A tyrosine in a loop of the target, a transcriptional regulator from Mucilaginibacter, lay between the two variable domains of the starting antibody and touched both. Other tyrosines shared its loop, and arginines and lysines lay nearby. All structures and outcomes described here were computed, with effects on binding inferred from how the modelled interfaces scored.

Target: MSEIKHITDFFGQAQADKRLGRVHLSLCMALSTYWQANHCRMPFRVTRKRLMELARIYSTATYHKCIKEMVAFGYIEYKPNYNYYKGTQVRLLSLN

Starting antibody: VH: EVQLQESGPGLVKPGGSLSLSCAASGFTYSIDIMSWVRQTPERGLEWVAYINDDPDDKYAPSTVKGRFTVSRDNAKNTLYLQMNSLTSEDTAVYYCAAHVYLGDTVREYWGQGTLVTVSS VL: DIQMTQSPASLSASVGDRVTITCRASENIDDDLAWYQQKPGKSPKLLVYNADTLAEGVPSRFSGSGSGTDFSLTISSLQPEDFATYYCQHVILTSSTFGSGTKLEIK

Numbering runs sequentially along each chain rather than following an antibody scheme, and residues given without a chain belong to the target. The central tyrosine was Y85, in the loop spanning N81 to G87. Each mutant was made from, and compared with, the best design so far, called the incumbent.

## Light-chain I92->D

Light-chain I92, in CDR-L3, rested against Y82. Replacing it with aspartate was predicted to be helpful, and the mutant became the incumbent. The aspartate only grazed Y82, but heavy-chain D53 gained a backbone hydrogen bond with K49 and heavy-chain D57 a salt bridge with R48, while heavy-chain Y101 left G87. Added negative charge may have suited this basic site.

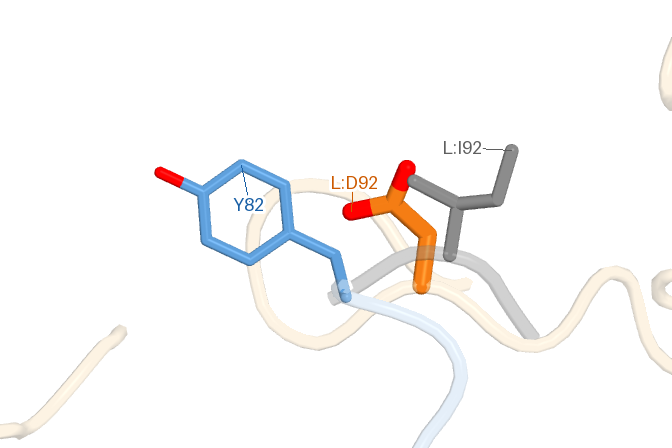
Light-chain I92->D beside Y82, the old binder laid onto the new pose, with the old side chain gray, the new one orange and target residues blue. Each close-up shows one of several predicted models, with close polar atoms joined by dashes; the discussion ignores those that don't recur across predictions.

## Light-chain D92->L

Leucine next replaced light-chain D92, which had only that faint contact with Y82. The mutant was predicted to bind worse and was discarded. Although leucine lay against both Y82 and N83, the extra contact apparently did not make up for the lost carboxylate.

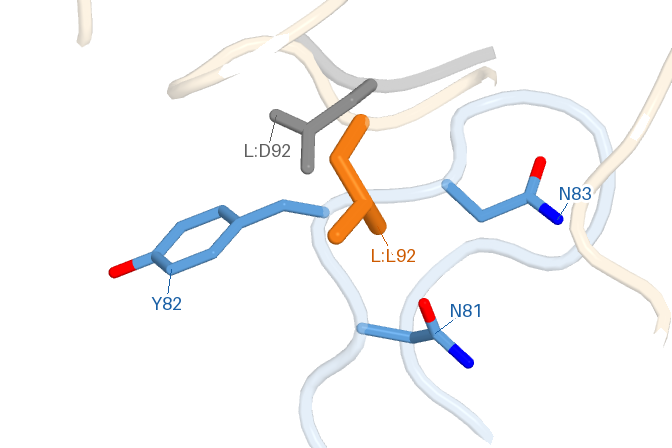
Light-chain D92->L with N81, Y82 and N83.

## Light-chain T94->I

Light-chain T94, also in CDR-L3 and against Y82, was changed to isoleucine. The mutation was predicted to be harmless but no improvement, so threonine stayed. Isoleucine made the same contact, suggesting that either branched side chain served and the hydroxyl mattered little.

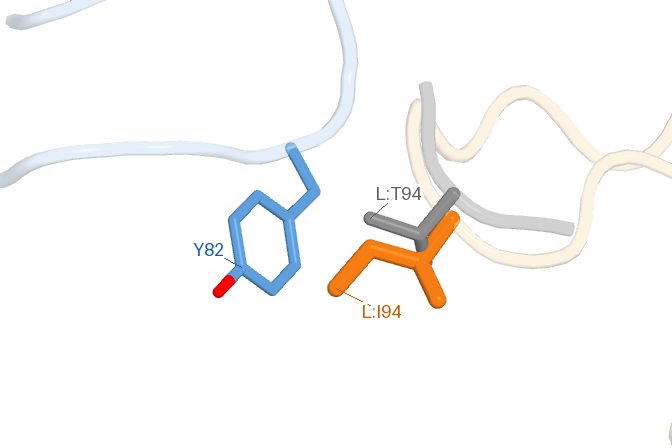
Light-chain T94->I beside Y82.

## Light-chain L93->F

Light-chain L93 touched Y82 and Y84 and formed a backbone-to-backbone hydrogen bond with Y82. With phenylalanine in its place, the mutant scored level with the incumbent and was not kept. All these contacts persisted, and an aromatic ring seemed to add nothing to what leucine supplied.

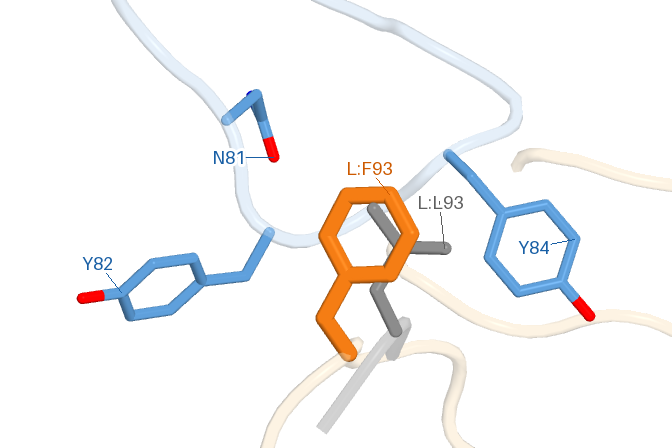
Light-chain L93->F with N81, Y82 and Y84.

## Heavy-chain D104->T

This mutation put threonine in place of heavy-chain D104, the CDR-H3 residue that formed a salt bridge with R41. It was expected neither to help nor to hurt, and the incumbent stood. Threonine merely brushed N38, R41 and R45, and heavy-chain T105 lost its backbone hydrogen bond with R45. Both interactions appeared dispensable here, perhaps because water competes well for exposed polar groups.

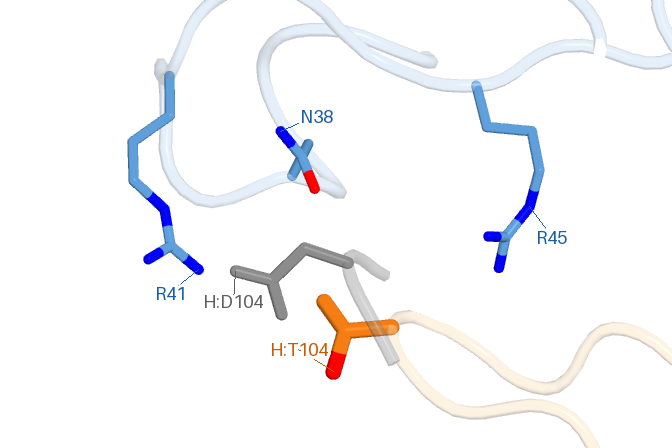
Heavy-chain D104->T with N38, R41 and R45.

## Heavy-chain D32->E

Heavy-chain D32, in CDR-H1, just reached T47 and was lengthened to glutamate. Predicted binding was about the same, so aspartate remained. Glutamate met T47 more fully, but the backbone hydrogen bonds linking heavy-chain D53 with K49 and heavy-chain T105 with R45 disappeared. Gain and losses may have cancelled.

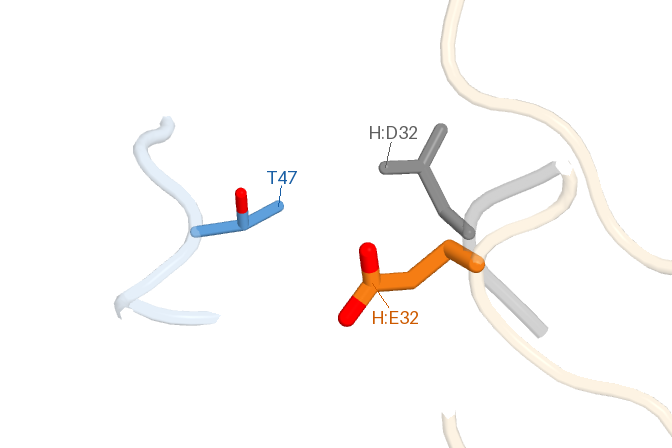
Heavy-chain D32->E beside T47.

## Light-chain L93->K

Lysine was tried at light-chain L93, which lay against Y84 and Y82 and bonded to the latter's backbone. This mutant scored above the incumbent and replaced it. Lysine preserved both interactions with Y82 but released Y84, which gained a hydrogen bond with light-chain Q89. Light-chain D92 settled against Y82, and heavy-chain D57 lost its salt bridge with R48. A flexible, unbranched side chain may have let its neighbours fit the tyrosines better than leucine or phenylalanine did.

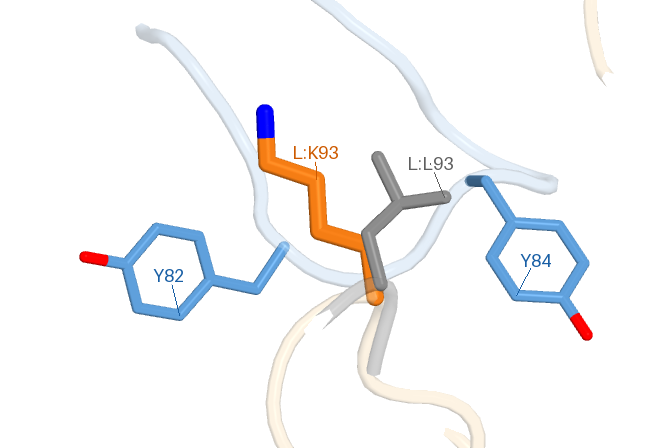
Light-chain L93->K with Y82 and Y84.

## Heavy-chain D54->K

In CDR-H2, heavy-chain D54 formed a salt bridge with R48, and lysine reversed its charge. The mutation was expected to help and was carried forward. Lysine lay along K49, close to the like charge of R48, while heavy-chain D56 took up a salt bridge with R48 and heavy-chain D53 hydrogen-bonded to T47. Heavy-chain D104 lost a backbone hydrogen bond with N38. The benefit probably came from rearranging an aspartate-rich loop that had another partner available for R48.

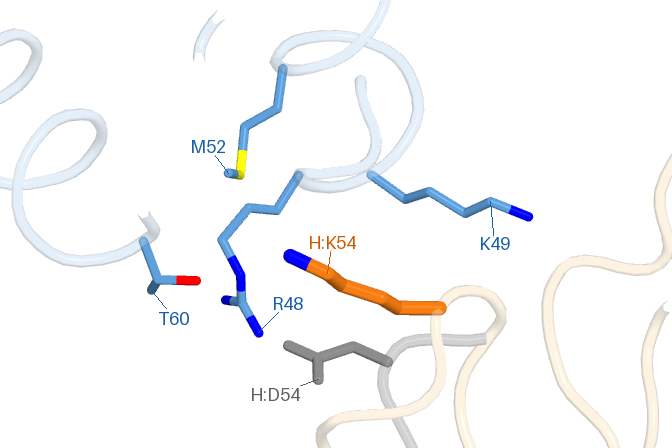
Heavy-chain D54->K with R48, K49, M52 and T60.

## Heavy-chain N52->A

Heavy-chain N52, in the same loop, had only marginal contact with R48 and was trimmed to alanine. The mutant was predicted to bind far worse and was dropped. Alanine made no consistent contact with the target, and the bond between heavy-chain D53 and T47 was lost. The asparagine may have held CDR-H2 in shape, a role that its target contacts would not reveal.

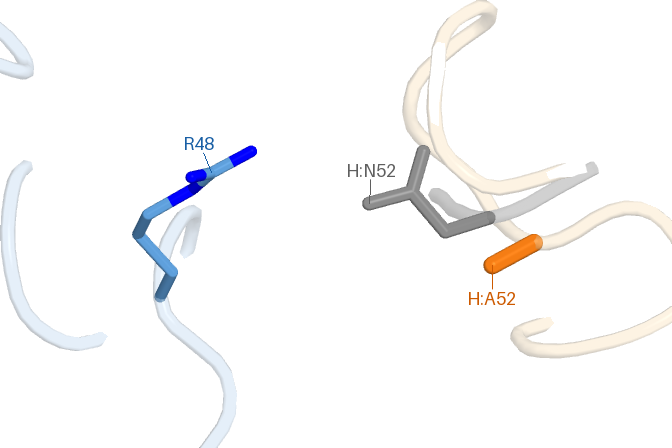
Heavy-chain N52->A near R48.

## Light-chain N50->Q

Light-chain N50, in CDR-L2, hydrogen-bonded to N83 and leaned against K86. Extending it to glutamine was predicted to be very harmful, and asparagine was retained. The complex could not be modelled with confidence, so the new contacts were unknown. Possibly the longer amide did not fit so close to the tyrosine loop.

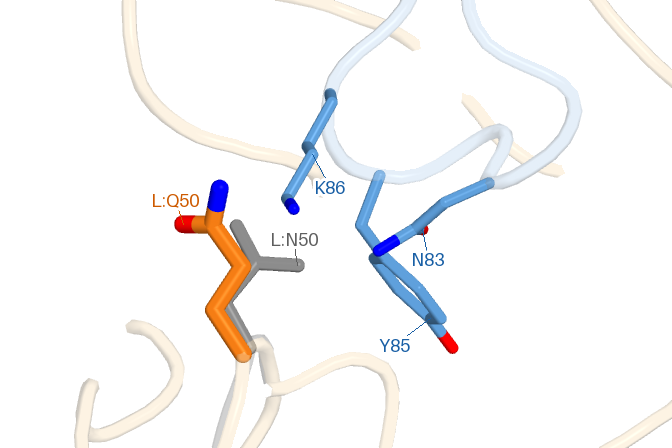
Light-chain N50->Q laid onto the earlier design's pose, with N83, Y85 and K86.

## Heavy-chain D32->E revisited

Glutamate again replaced heavy-chain D32, still in slight contact with T47, now in an antibody carrying light-chain K93 and heavy-chain K54. The mutant scored below the incumbent and was set aside. Glutamate touched T47 and formed a salt bridge with R45, but heavy-chain D53 lost its hydrogen bond to T47 and heavy-chain T105 its backbone bond with R45. A previously neutral mutation may have become costly because it now disturbed the newer bond to T47.

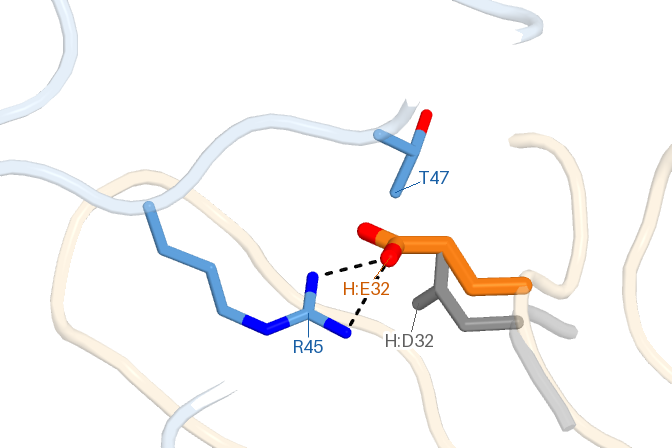
Heavy-chain D32->E with R45 and T47.

## Heavy-chain Y101->I

Heavy-chain Y101, in CDR-H3, lay against R45 and T47 and hydrogen-bonded to the backbone of Y84. Substituting isoleucine was expected to hurt severely, and the tyrosine stayed. Isoleucine reached only T47. Heavy-chain D53, K54 and T105 lost contacts with T47, K49 and R45 respectively, while heavy-chain S30 bonded to K49 and light-chain T94 touched Y82. The tyrosine's ring and hydroxyl probably tied two parts of the site together as a short aliphatic side chain could not.

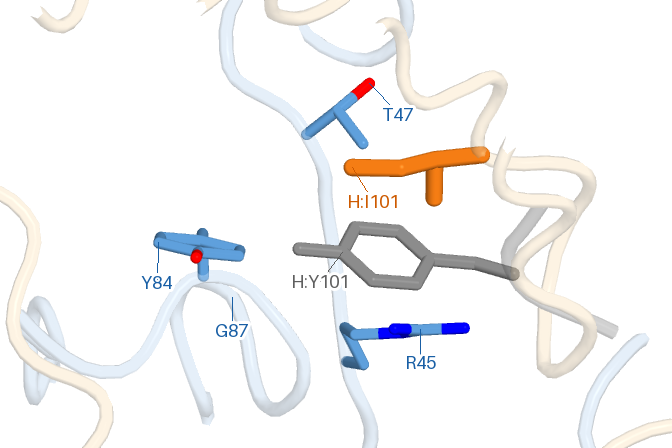
Heavy-chain Y101->I with R45, T47, Y84 and G87.

## Light-chain D92->S

Light-chain D92, by now resting against Y82, was changed to serine. Binding was predicted to be worse, so the aspartate was kept. Serine only skimmed Y82 and Y84, and heavy-chain K54 parted from K49. Since isoleucine, leucine and serine all fell short of aspartate, charge seemed more important here than polarity or bulk, although no salt bridge was seen.

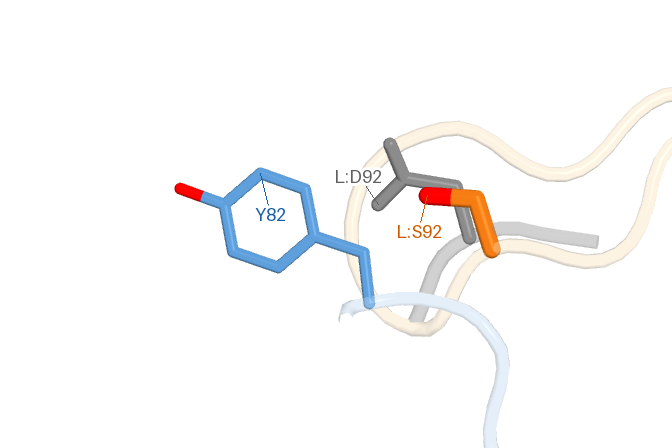
Light-chain D92->S beside Y82.

## Heavy-chain H99->L

Near the base of CDR-H3, heavy-chain H99 touched Y84 and Y85 and hydrogen-bonded to Y85. The leucine mutant was predicted to bind better and became the incumbent. Leucine gave up the hydrogen bond but stayed against both rings. Heavy-chain E108 gained packing with Y85, while heavy-chain I33 left Y84. In this enclosed position, a nonpolar side chain was plausibly cheaper to bury than histidine.

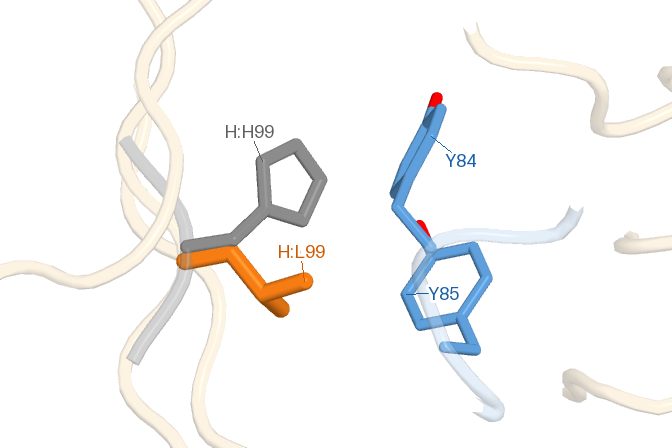
Heavy-chain H99->L with Y84 and Y85.

## Heavy-chain G103->K

Heavy-chain G103, in CDR-H3, formed a backbone hydrogen bond with R45 and was replaced by lysine. The mutation was predicted to be harmful and was rejected. Lysine touched and hydrogen-bonded to H39, heavy-chain L102 took over the backbone bond with R45, and heavy-chain K54 moved away from R48. These contacts did not explain the decline, which may have reflected lost glycine flexibility or added positive charge near R41 and R45.

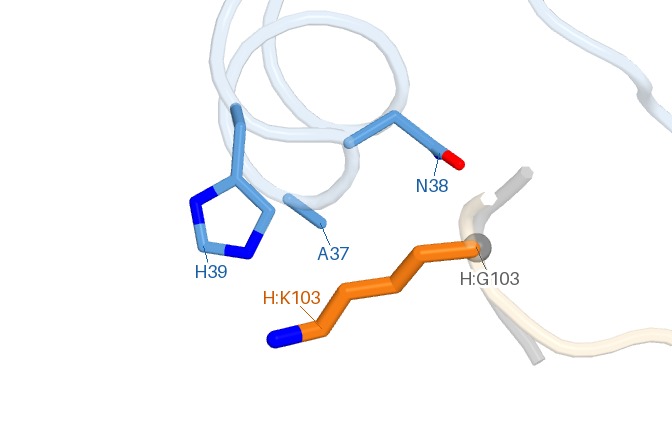
Heavy-chain G103->K with A37, N38 and H39.

## Heavy-chain S30->D

Heavy-chain S30, in CDR-H1, had no lasting contact with the target and was changed to aspartate. The mutant scored about even with the incumbent, which was retained. The aspartate made only glancing contact with R50, probably too peripheral for its charge to matter.

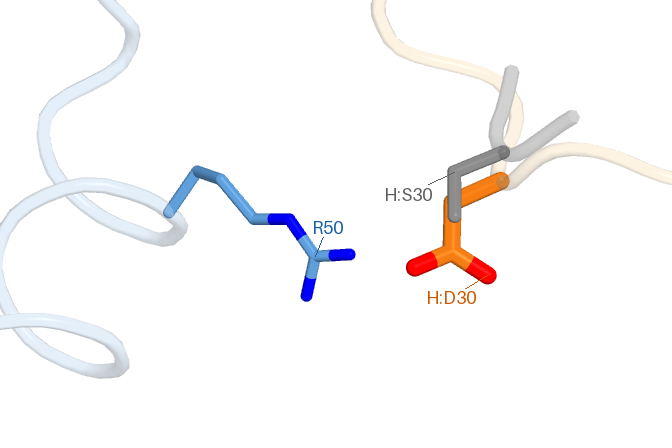
Heavy-chain S30->D near R50.

## Heavy-chain D57->E

Glutamate replaced heavy-chain D57, a CDR-H2 residue that no longer engaged the target consistently. The mutation was predicted to be harmless, without benefit, and was not adopted. Glutamate formed a salt bridge with R48, while heavy-chain K54 drew away from that arginine and hydrogen-bonded to T60. With heavy-chain D56 already paired to R48, another acid may have had little to add.

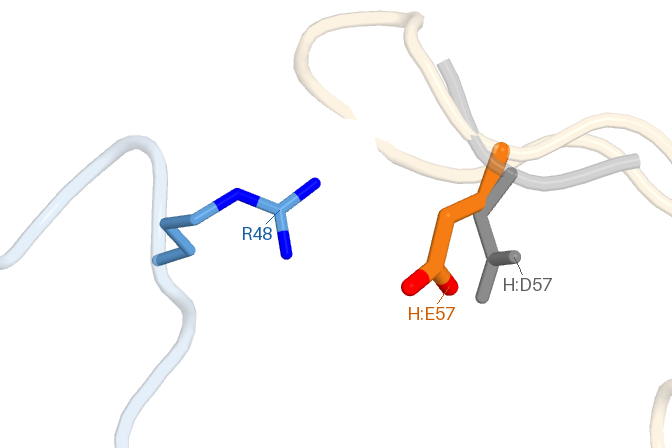
Heavy-chain D57->E beside R48.

## The resulting design

The best design carried light-chain I92->D and L93->K with heavy-chain D54->K and H99->L. It was predicted to bind far better than the starting antibody, and its interface was modelled with confidence.

Final antibody: VH: EVQLQESGPGLVKPGGSLSLSCAASGFTYSIDIMSWVRQTPERGLEWVAYINDKPDDKYAPSTVKGRFTVSRDNAKNTLYLQMNSLTSEDTAVYYCAALVYLGDTVREYWGQGTLVTVSS VL: DIQMTQSPASLSASVGDRVTITCRASENIDDDLAWYQQKPGKSPKLLVYNADTLAEGVPSRFSGSGSGTDFSLTISSLQPEDFATYYCQHVDKTSSTFGSGTKLEIK

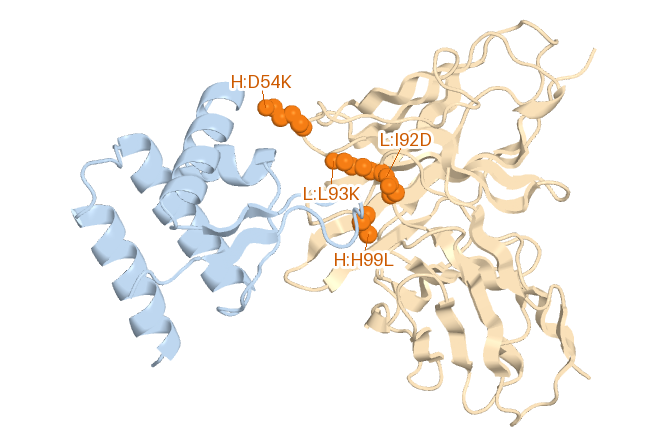
The whole final complex, with the target pale blue, the binder pale orange and side chains that differ from the start as orange spheres.

The predictions favored a close fit around the loop from Y82 to K86. Y84 and Y85 were enclosed by nonpolar and aromatic side chains, including heavy-chain Y50, L99 and V106 and light-chain L46, Y49 and V91, with hydrogen bonds from light-chain Q89 to Y84 and from light-chain Y36 and heavy-chain E108 to Y85. Beside Y82, aspartate was preferred at light-chain 92 and lysine at light-chain 93. The short amide of light-chain N50 suited N83, and light-chain D31 and D32 paired with K86.

Toward R45, T47 and R48, the models favored tyrosine at heavy-chain 101, glycine at heavy-chain 103, and a CDR-H2 with heavy-chain N52 and K54 in which heavy-chain D53 bonded to T47 and heavy-chain D56 to R48. They argued most strongly against lengthening light-chain N50 or replacing heavy-chain N52 or Y101 with a smaller aliphatic residue. They also gave no reason to pursue further salt bridges at the edge of the site, particularly at the expense of the hydrogen bond to T47.